# Fitting an antibody to the plant protein At5g54830

We begin with an antibody Fv, a heavy and a light variable domain totalling 231 residues, which has no settled way of sitting on its target. That target comes from At5g54830, a cytochrome b561, DM13 and DOMON domain-containing protein of Arabidopsis thaliana. Every structure and effect on binding here is computed, not measured.

Our target sequence: SSLIGHESEFKMLQHQLRGVFTVVDDCSFRVSRFDMLSGSEVHWWGAMSSDFDNMTNDGFVISDQKLNQTFKNSSFIVRLLGNVTWDKLGVVSVWDLPTASDFGHVLLS

Our starting design: VH: QVQLQQSGPRLVRPSQTLSLTCAISGDSVSSNSAAWSWIRQSPSRGLEWLGRTYYRSKWYNDYAVSVKSRITVNPDTSRNQFTLQLNSVTPEDTALYYCARGRYYWGFDYWGQGTLVTVSS VL: QSALTQPASVSGSPGQSITISCTGTSSDVGGYNYVSWYQQHPDKAPKVLLYHVSNRPSGVSSRFSGSKSGNTASLTISGLQAEDQADYHCSSYTSSSTLVFGGGTKLTVL

Predicted structure:
């Protein structure tokens, strides 16, 4: 994908979310210097745009790696689910599903 | 355009269950962009959020710690409304009760008209 | 007692600016940007003035503005008018997925 090597900082919205997002290959990305206060049921979330209705109605889980703890200055690789490709993503969000809350996101387009 | 209309009794005896209903027009109780809350107000405690119900692929509830053991908030999709049940009331539960629509990150943008509930013998 | 601390009252004269504070902890105001402010006139339901700390819904005057520093959020009302005399409440999301309100502030316009 032409996105490989894309790097940007999360837009901080809630839960003190910070970090750097880097596309590593066709099926994974890295987060570094990642900070987050815990939420209720937090997921790696994908959508075509950061518009609230798009995120809520048409967004989807992009990785089965759970975000069920507080993170401080953490770095790790996140693997996309097998049916997820970069061309289906305009945004990657740290999303709390029960509250429909965008903790923060990066734009890919 | 969204309107919330409250109903229910204004006098409840101690130890009984306080039950209130909030009817919704202009939106759906199962809207995946909203959450439906009960909030009460008294001179001594001010505004106090009690709990909410909302639909996000399944139904969820969140309740304030102070009332968690006594409260239930239920949706009714067929009537497009939601209810408050507060068990084992005491005179300390006397308050003006509001229902409200919120988006989690947007605050409470629509409120019902308020129902003053008195708990006394 | 309320989870968030607000002054019980503030006052100002027409045309002046005033600020109302709302102090919580790192588990609510300090940790999240889900702070909202409400105006309440006598015998009426609260009306949202600000959400997400500083965002104004459509129809709310630009005289109302909000900010946050550390564990304290602030509502500023510029160009005070007689109609601004009301109670003002803040609220915040908490780490336990609940909401809490401040104790309320009565604004008197002198």
């Amino acid at each position: 994908s032409s996105l490989i090597g894309h790097e940007s900082e999360f837009k901080m919205l809630q839960h003190q979310l910070r970090g750097v997002f880097t596309v590593v290959d066709d099926c994974s990305f890295r987060v570094s210097r990642f900070d987050m206060l815990s939420g209720s049921e937090v997921h790696w979330w994908g959508a075509m745009s950061s518009d609230f209705d798009n995120m809520t109605n048409d967004g989807f889980v992009i990785s089965d790696q759970k975000l069920n703890q507080t993170f401080k200055n953490s770095s790790f690789i996140v693997r996309l689910l097998g049916n997820v490709t970069w061309d289906k993503l305009g945004v990657v969000s740290v999303w709390d599903l029960p509250t429909a809350s965008d903790f923060g996101h990066v734009l890919l387009s | 355009q969204v309107q919330l209309q409250q109903s229910g009794p204004r006098l409840v005896r101690p130890s009984q269950t306080l039950s209130l209903t909030c009817a919704i027009s202009g939106d759906s109780v199962s809207s995946n962009s909203a959450a439906w809350s009960w909030i009460r107000q008294s001179p001594s405690r001010g505004l106090e959020w009690l709990g909410r119900t909302y639909y996000r692929s399944k139904w969820y509830n969140d309740y304030a710690v102070s009332v968690k053991s006594r409260i239930t908030v239920n949706p009714d999709t067929s009537r497009n409304q939601f209810t408050l049940q507060l068990n084992s009331v005491t005179p300390e539960d006397t308050a003006l009760y509001y229902c409200a629509r919120g988006r989690y990150y947007w605050g409470f943008d629509y409120w019902g008209q308020g129902t003053l509930v008195t708990v006394s013998s | 007692q309320s989870a968030l601390t607000q002054p019980a009252s503030v006052s100002g004269s027409p045309g002046q600016s005033i600020t109302i504070s709302c102090t919580g902890t790192s588990s609510d105001v300090g940790g999240y940007n889900y702070v909202s402010w409400y105006q309440q006139h006598p015998d009426k339901a609260p009306k949202v003035l600000l959400y997400h700390v500083s965002n104004r819904p459509s129809g709310v005057s630009s005289r109302f503005s909000g900010s946050k520093s550390g564990n304290t959020a602030s509502l500023t009302i510029s160009g005070l008018q007689a109609e601004d005399q009301a109670d003002y409440h803040c609220s915040s999301y908490t780490s336990s997925s609940t909401l809490v309100f401040g104790g309320g502030t009565k604004l008197t316009v002198l």

Numbering runs sequentially along each chain, with no antibody scheme. We compare each variant with the parent, meaning the best design so far.

## 1. Heavy Phe108Met/Tyr110Val, light His52Tyr

Seemingly, with heavy Phe108Met/Tyr110Val and light His52Tyr, predicted affinity is just as poor as the parent's. We remove two aromatic rings from CDR-H3 and enlarge one in CDR-L2, but the antibody still finds no convincing position. We keep the starting design.

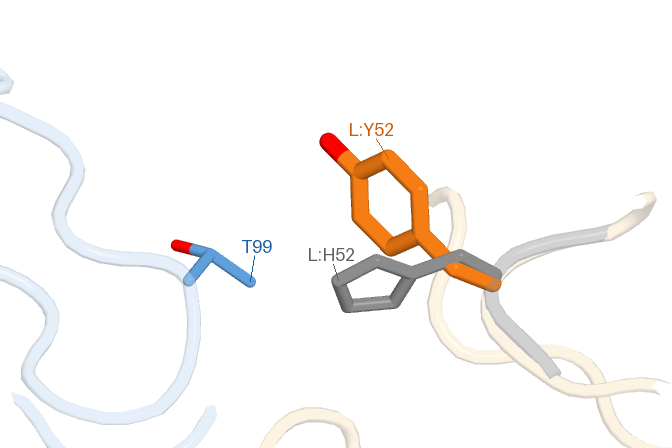
Light His52Tyr near target Thr99, the parent overlaid on the new pose, with the old side chain gray, the new orange and the target blue. Dashes in these pictures mark polar contacts in a single prediction; a bond that most other predictions lack is treated as absent in the text.

## 2. Heavy Tyr104Trp/Trp106Tyr, light His52Tyr

If heavy Tyr104Trp/Trp106Tyr with light His52Tyr is tested, it is expected to come out level with the weak parent. Swapping the aromatics within CDR-H3 leaves the placement uncertain, so we have no contacts to interpret and carry nothing forward.

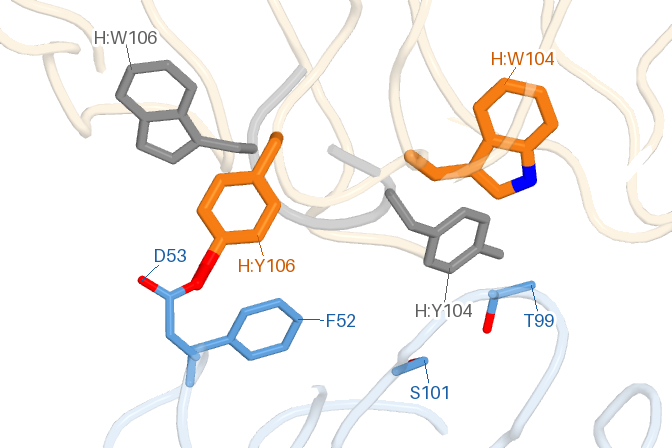
Heavy Tyr104Trp/Trp106Tyr with target Phe52, Asp53, Thr99 and Ser101.

## 3. Heavy Arg52Tyr/Gly107Ala

Predicted affinity for the heavy Arg52Tyr/Gly107Ala variant goes up sharply. Now we have an interface to read. Heavy Tyr52, in CDR-H2, rests against target Pro98, while heavy Ala107, in CDR-H3, makes no consistent contact.

An aromatic face is a natural partner for proline's ring, and plausibly suits it better than a flexible, charged arginine. Alanine may also stiffen a loop that glycine leaves loose. We cannot divide the credit, and both mutations enter the new parent.

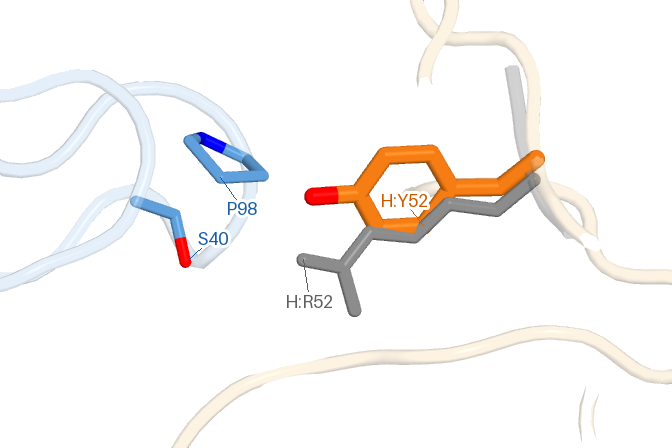
Heavy Arg52Tyr with target Ser40 and Pro98, the parent overlaid on the new pose.

## 4. Light Gly31Ser/His52Tyr

The light Gly31Ser/His52Tyr variant's modelled affinity is higher than the parent's. In CDR-L1, light Ser31 grazes target Gln16 and Leu37, just as glycine does. In CDR-L2, histidine has no lasting contact, whereas the longer tyrosine just reaches target Leu13 and Gln14.

That extra reach may help, but such faint contacts explain little, and neither mutation is isolated. We carry both forward.

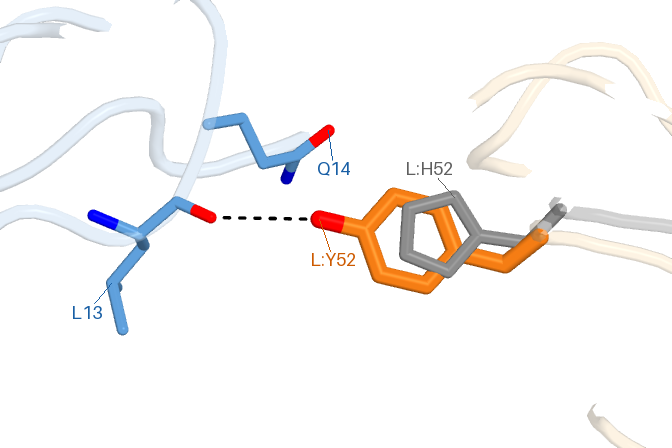
Light His52Tyr with target Leu13 and Gln14.

## 5. Heavy Tyr52Met

If we test heavy Tyr52Met, we expect it to fall far behind the parent. We give up the ring lying against target Pro98, and the whole antibody loses its defined placement.

This mutation comes alone, so the lesson is direct. Methionine is hydrophobic, but it is also flexible and has neither a flat face nor a hydroxyl. Hydrophobicity alone appears insufficient here, and we keep tyrosine.

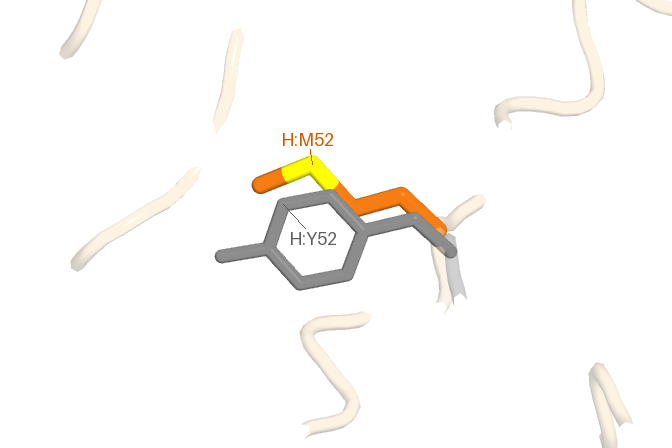
Heavy Tyr52Met, the parent overlaid on the new pose, with no target residue near enough to draw.

## 6. Heavy Ser31Arg, light Ser97Asn

Predicted affinity for heavy Ser31Arg with light Ser97Asn drops steeply. In the parent, heavy Ser31 has no regular partner, but light Ser97, in CDR-L3, hydrogen-bonds to the backbone of target Gly39. The variant cannot be placed reliably. We might suspect the light mutation, since it alters a working contact, but this pair alone cannot tell us. The parent stays.

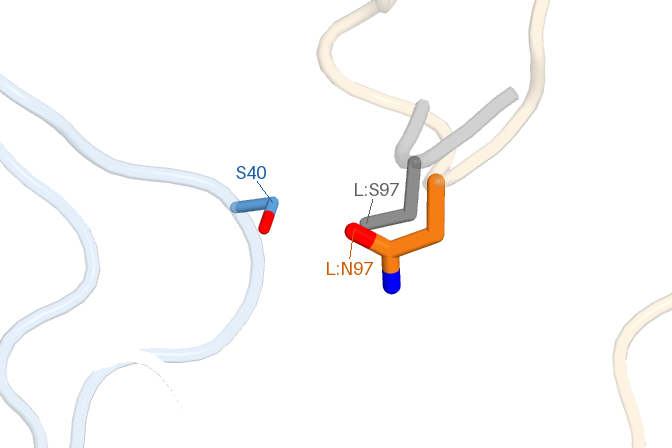
Light Ser97Asn near target Ser40, the parent overlaid on the new pose.

## 7. Heavy Tyr104His, light Ser97Asn

With heavy Tyr104His and light Ser97Asn, computed affinity is far lower than the parent's. Heavy Tyr104 normally leans on target Phe52, and histidine offers a smaller, more polar ring. But we also replace the serine bonded to target Gly39, so either mutation could explain why the pose becomes uncertain. We keep neither.

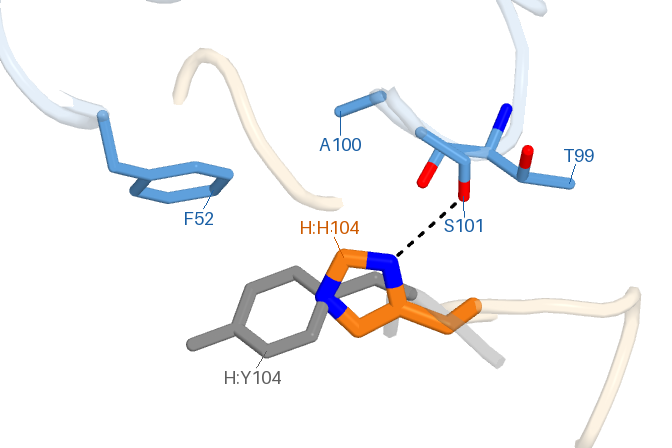
Heavy Tyr104His with target Phe52, Thr99, Ala100 and Ser101.

## 8. Light Ser97Asn

Tested alone, light Ser97Asn is predicted to come out far behind the parent. Replacing this partner of the target Gly39 backbone is enough to unsettle the complex, and could account for both preceding losses. Asparagine can form hydrogen bonds, but perhaps its short side chain holds the amide at an awkward distance or angle for this loop. Serine stays.

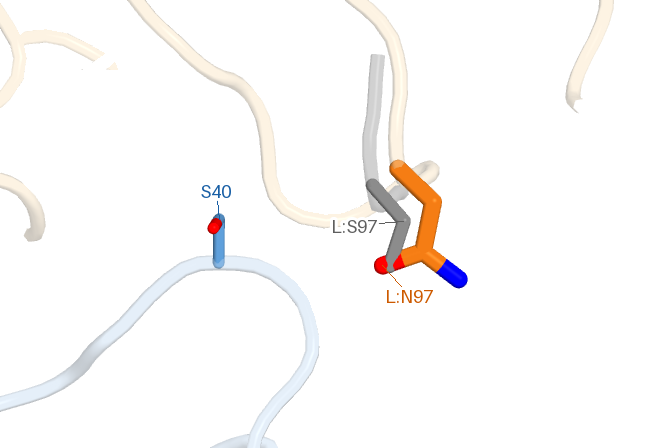
Light Ser97Asn beside target Ser40, with the parent superimposed on the new pose.

## 9. Heavy Ser31Arg/Tyr104Arg, light Asn33Lys

Predicted affinity for heavy Ser31Arg/Tyr104Arg with light Asn33Lys goes down a long way. Of the replaced residues, only heavy Tyr104 steadily touches the target, at Phe52. The variant adds three positive charges and has no dependable pose. Charge or bulk could be responsible, but the contacts do not identify the cause. We stay with the parent.

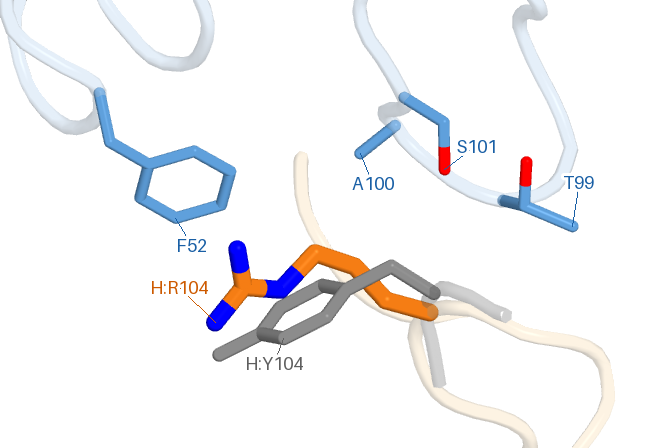
Heavy Tyr104Arg with target Phe52, Thr99, Ala100 and Ser101.

## 10. Heavy Ser37Asn/Tyr104Arg, light Ser31Asn

For heavy Ser37Asn/Tyr104Arg with light Ser31Asn, modelled affinity is higher than the parent's. Heavy Arg104 takes over tyrosine's contact with target Phe52, which makes chemical sense: its long chain and flat, charged tip can both lie against an aromatic ring. So arginine can be accommodated here after all.

Heavy position 37 makes no steady contact before or after, and light position 31 still only brushes target Gln16 and Leu37. Meanwhile, the unchanged heavy Trp106 gains packing against target Ser40 and Pro98. Part of the benefit may therefore be indirect, through a better-seated CDR-H3. No single mutation earns the credit, and all three join the parent.

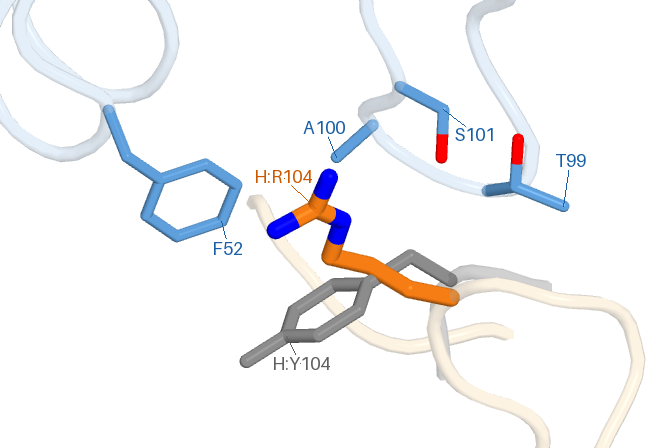
Heavy Tyr104Arg among target Phe52, Thr99, Ala100 and Ser101.

## 11. Heavy Ser31Arg/Ser33Thr

If heavy Ser31Arg/Ser33Thr is tested, we expect it to finish about level with the parent. Heavy Ser33 skims target Thr56 and Ala100, while threonine, with its extra methyl, settles against target Phe52. Heavy Arg104 also gains a hydrogen bond to target Ser101. These additions bring no clear advantage, so the parent stands.

Heavy position 31 remains without a steady partner. Arginine being tolerated here, and at heavy 104, casts suspicion on light Asn33Lys in variant 9, although the backgrounds differ.

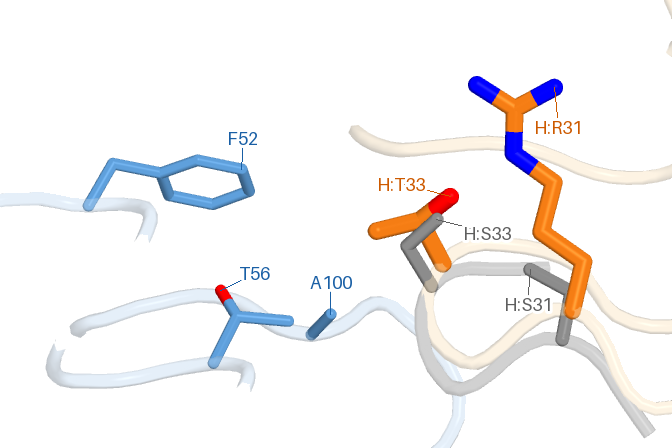
Heavy Ser31Arg/Ser33Thr with target Phe52, Thr56 and Ala100.

## 12. Heavy Asn32Thr/Tyr54Pro

Predicted affinity for the heavy Asn32Thr/Tyr54Pro variant goes down. Threonine preserves asparagine's hydrogen bond to target Asn57. However, where heavy Tyr54 covers target Leu97 and Pro98, proline scarcely reaches Pro98.

The antibody also shifts. Heavy Tyr52, Tyr60 and Trp106 lose their packing against target Pro98, Leu97 and Ser40, respectively. In exchange, heavy Ser33 meets target Phe52, heavy Arg56 lies against target Pro98, and heavy Tyr60 hydrogen-bonds to target Glu41. The likeliest reading is that proline removes a broad hydrophobic surface and constrains CDR-H2, though it is never tried alone. We retain the parent.

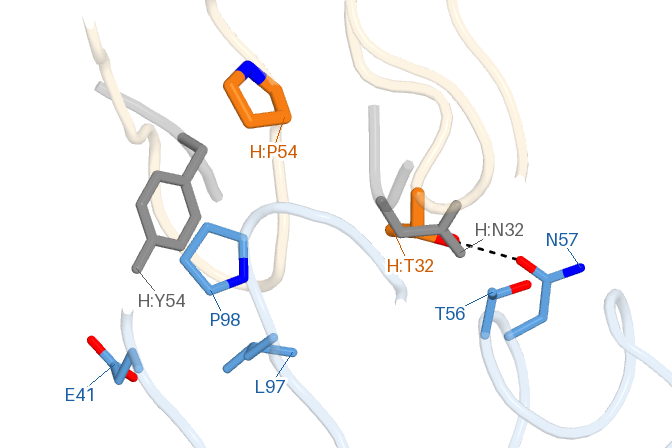
Heavy Asn32Thr/Tyr54Pro with target Glu41, Thr56, Asn57, Leu97 and Pro98.

## 13. Heavy Ser33Thr/Arg103Thr

Seemingly, heavy Ser33Thr/Arg103Thr leaves computed affinity about the same. Heavy Thr33 again trades serine's glancing contacts for target Phe52. Heavy position 103 only grazes target Thr99 with either side chain, which may be why losing its charge matters little. Heavy Arg104 adds packing against target Thr99 and a hydrogen bond to the target Ala100 backbone, without evident benefit. The parent is unchanged.

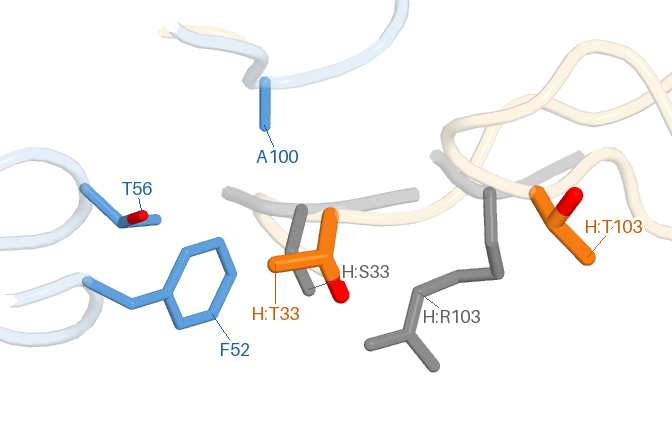
Heavy Ser33Thr/Arg103Thr with target Phe52, Thr56 and Ala100.

## 14. Heavy Ser33Thr, light Arg56Gln

Put to the test, heavy Ser33Thr with light Arg56Gln is expected to roughly match the parent. This time threonine only brushes target Phe52, along with serine's existing neighbours Thr56 and Ala100. Light position 56 has no stable contact either way. Heavy Tyr52 picks up a hydrogen bond to target Ser40, but we adopt neither mutation.

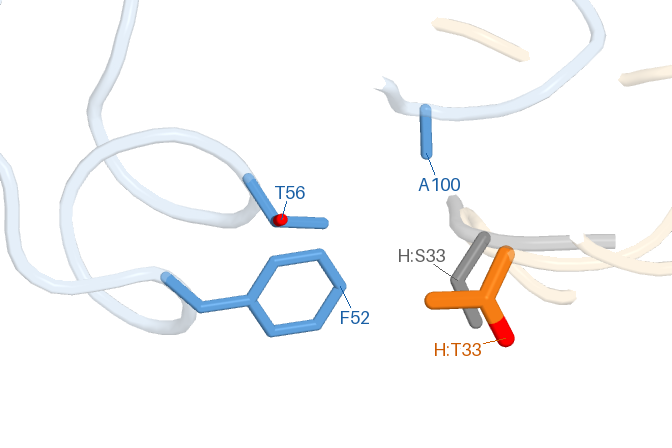
Heavy Ser33Thr with target Phe52, Thr56 and Ala100.

## 15. Heavy Ser33Thr, light Ser97Gln

Predicted affinity for heavy Ser33Thr with light Ser97Gln stays about the same. Heavy Thr33 again reaches target Phe52. Light Gln97 gives up serine's bond to the target Gly39 backbone, but hydrogen-bonds to target Ser38 and rests against Ser40. The backbone of light Asn31 also gains a hydrogen bond to target Gln16.

Recall how badly asparagine fares at light 97. Glutamine carries the same amide one carbon farther out, which may let it find substitute partners, though the surrounding design has changed too. We keep the parent.

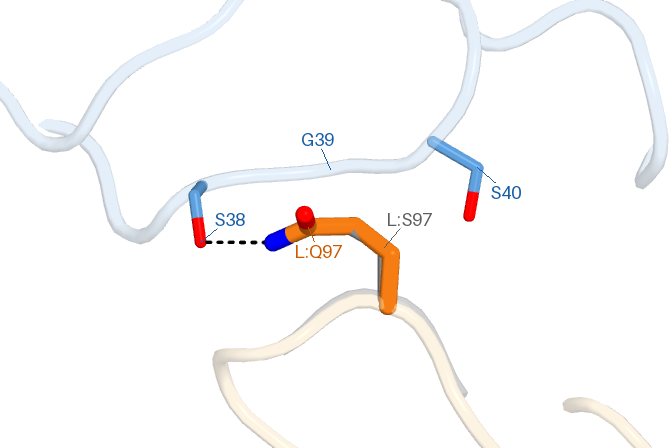
Light Ser97Gln with target Ser38, Gly39 and Ser40.

## What this target wants

Our best design is variant 10: VH: QVQLQQSGPRLVRPSQTLSLTCAISGDSVSSNSAAWNWIRQSPSRGLEWLGYTYYRSKWYNDYAVSVKSRITVNPDTSRNQFTLQLNSVTPEDTALYYCARGRRYWAFDYWGQGTLVTVSS VL: QSALTQPASVSGSPGQSITISCTGTSSDVGNYNYVSWYQQHPDKAPKVLLYYVSNRPSGVSSRFSGSKSGNTASLTISGLQAEDQADYHCSSYTSSSTLVFGGGTKLTVL

Relative to the start, it carries heavy Ser37Asn/Arg52Tyr/Tyr104Arg/Gly107Ala and light Gly31Asn/His52Tyr. Its predicted binding is far better, with moderate confidence in the interface.

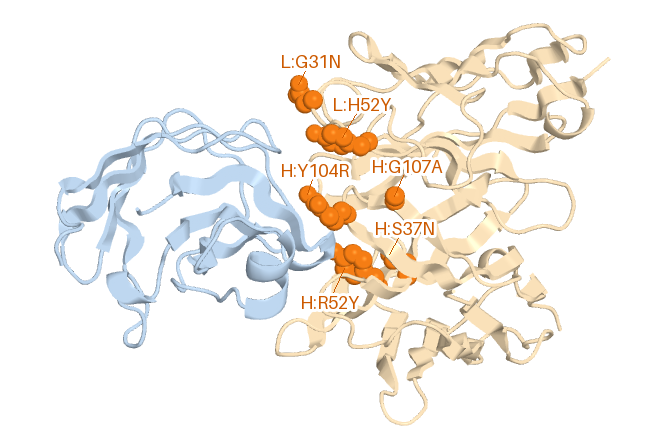
The whole final complex, target pale blue and antibody pale orange, with side chains that differ from the start as orange spheres.

The predictions favor aromatic cover over target Leu97, Pro98 and Thr99, supplied by heavy Tyr52, Tyr54, Tyr60 and Trp106, with heavy Arg56 hydrogen-bonding to the backbone there. Nearby, target Phe52 accepts a large side chain, tyrosine or arginine, at heavy 104, and target Asn57 takes a hydrogen bond from heavy Asn32.

Along the target's loops, they favor tyrosines and small polar residues. Light Tyr32, Tyr93, Ser97 and the Ser95 backbone hydrogen-bond along target Ser38 to Ser40, while light Tyr34 engages target Gln14 and His15.

They argue against methionine at heavy 52, asparagine at light 97 and, less certainly, proline at heavy 54 and lysine at light 33. Extra contacts around heavy 33 bring no clear predicted gain, so the priority is to preserve the aromatic cluster and polar side chains that fit the target's loops.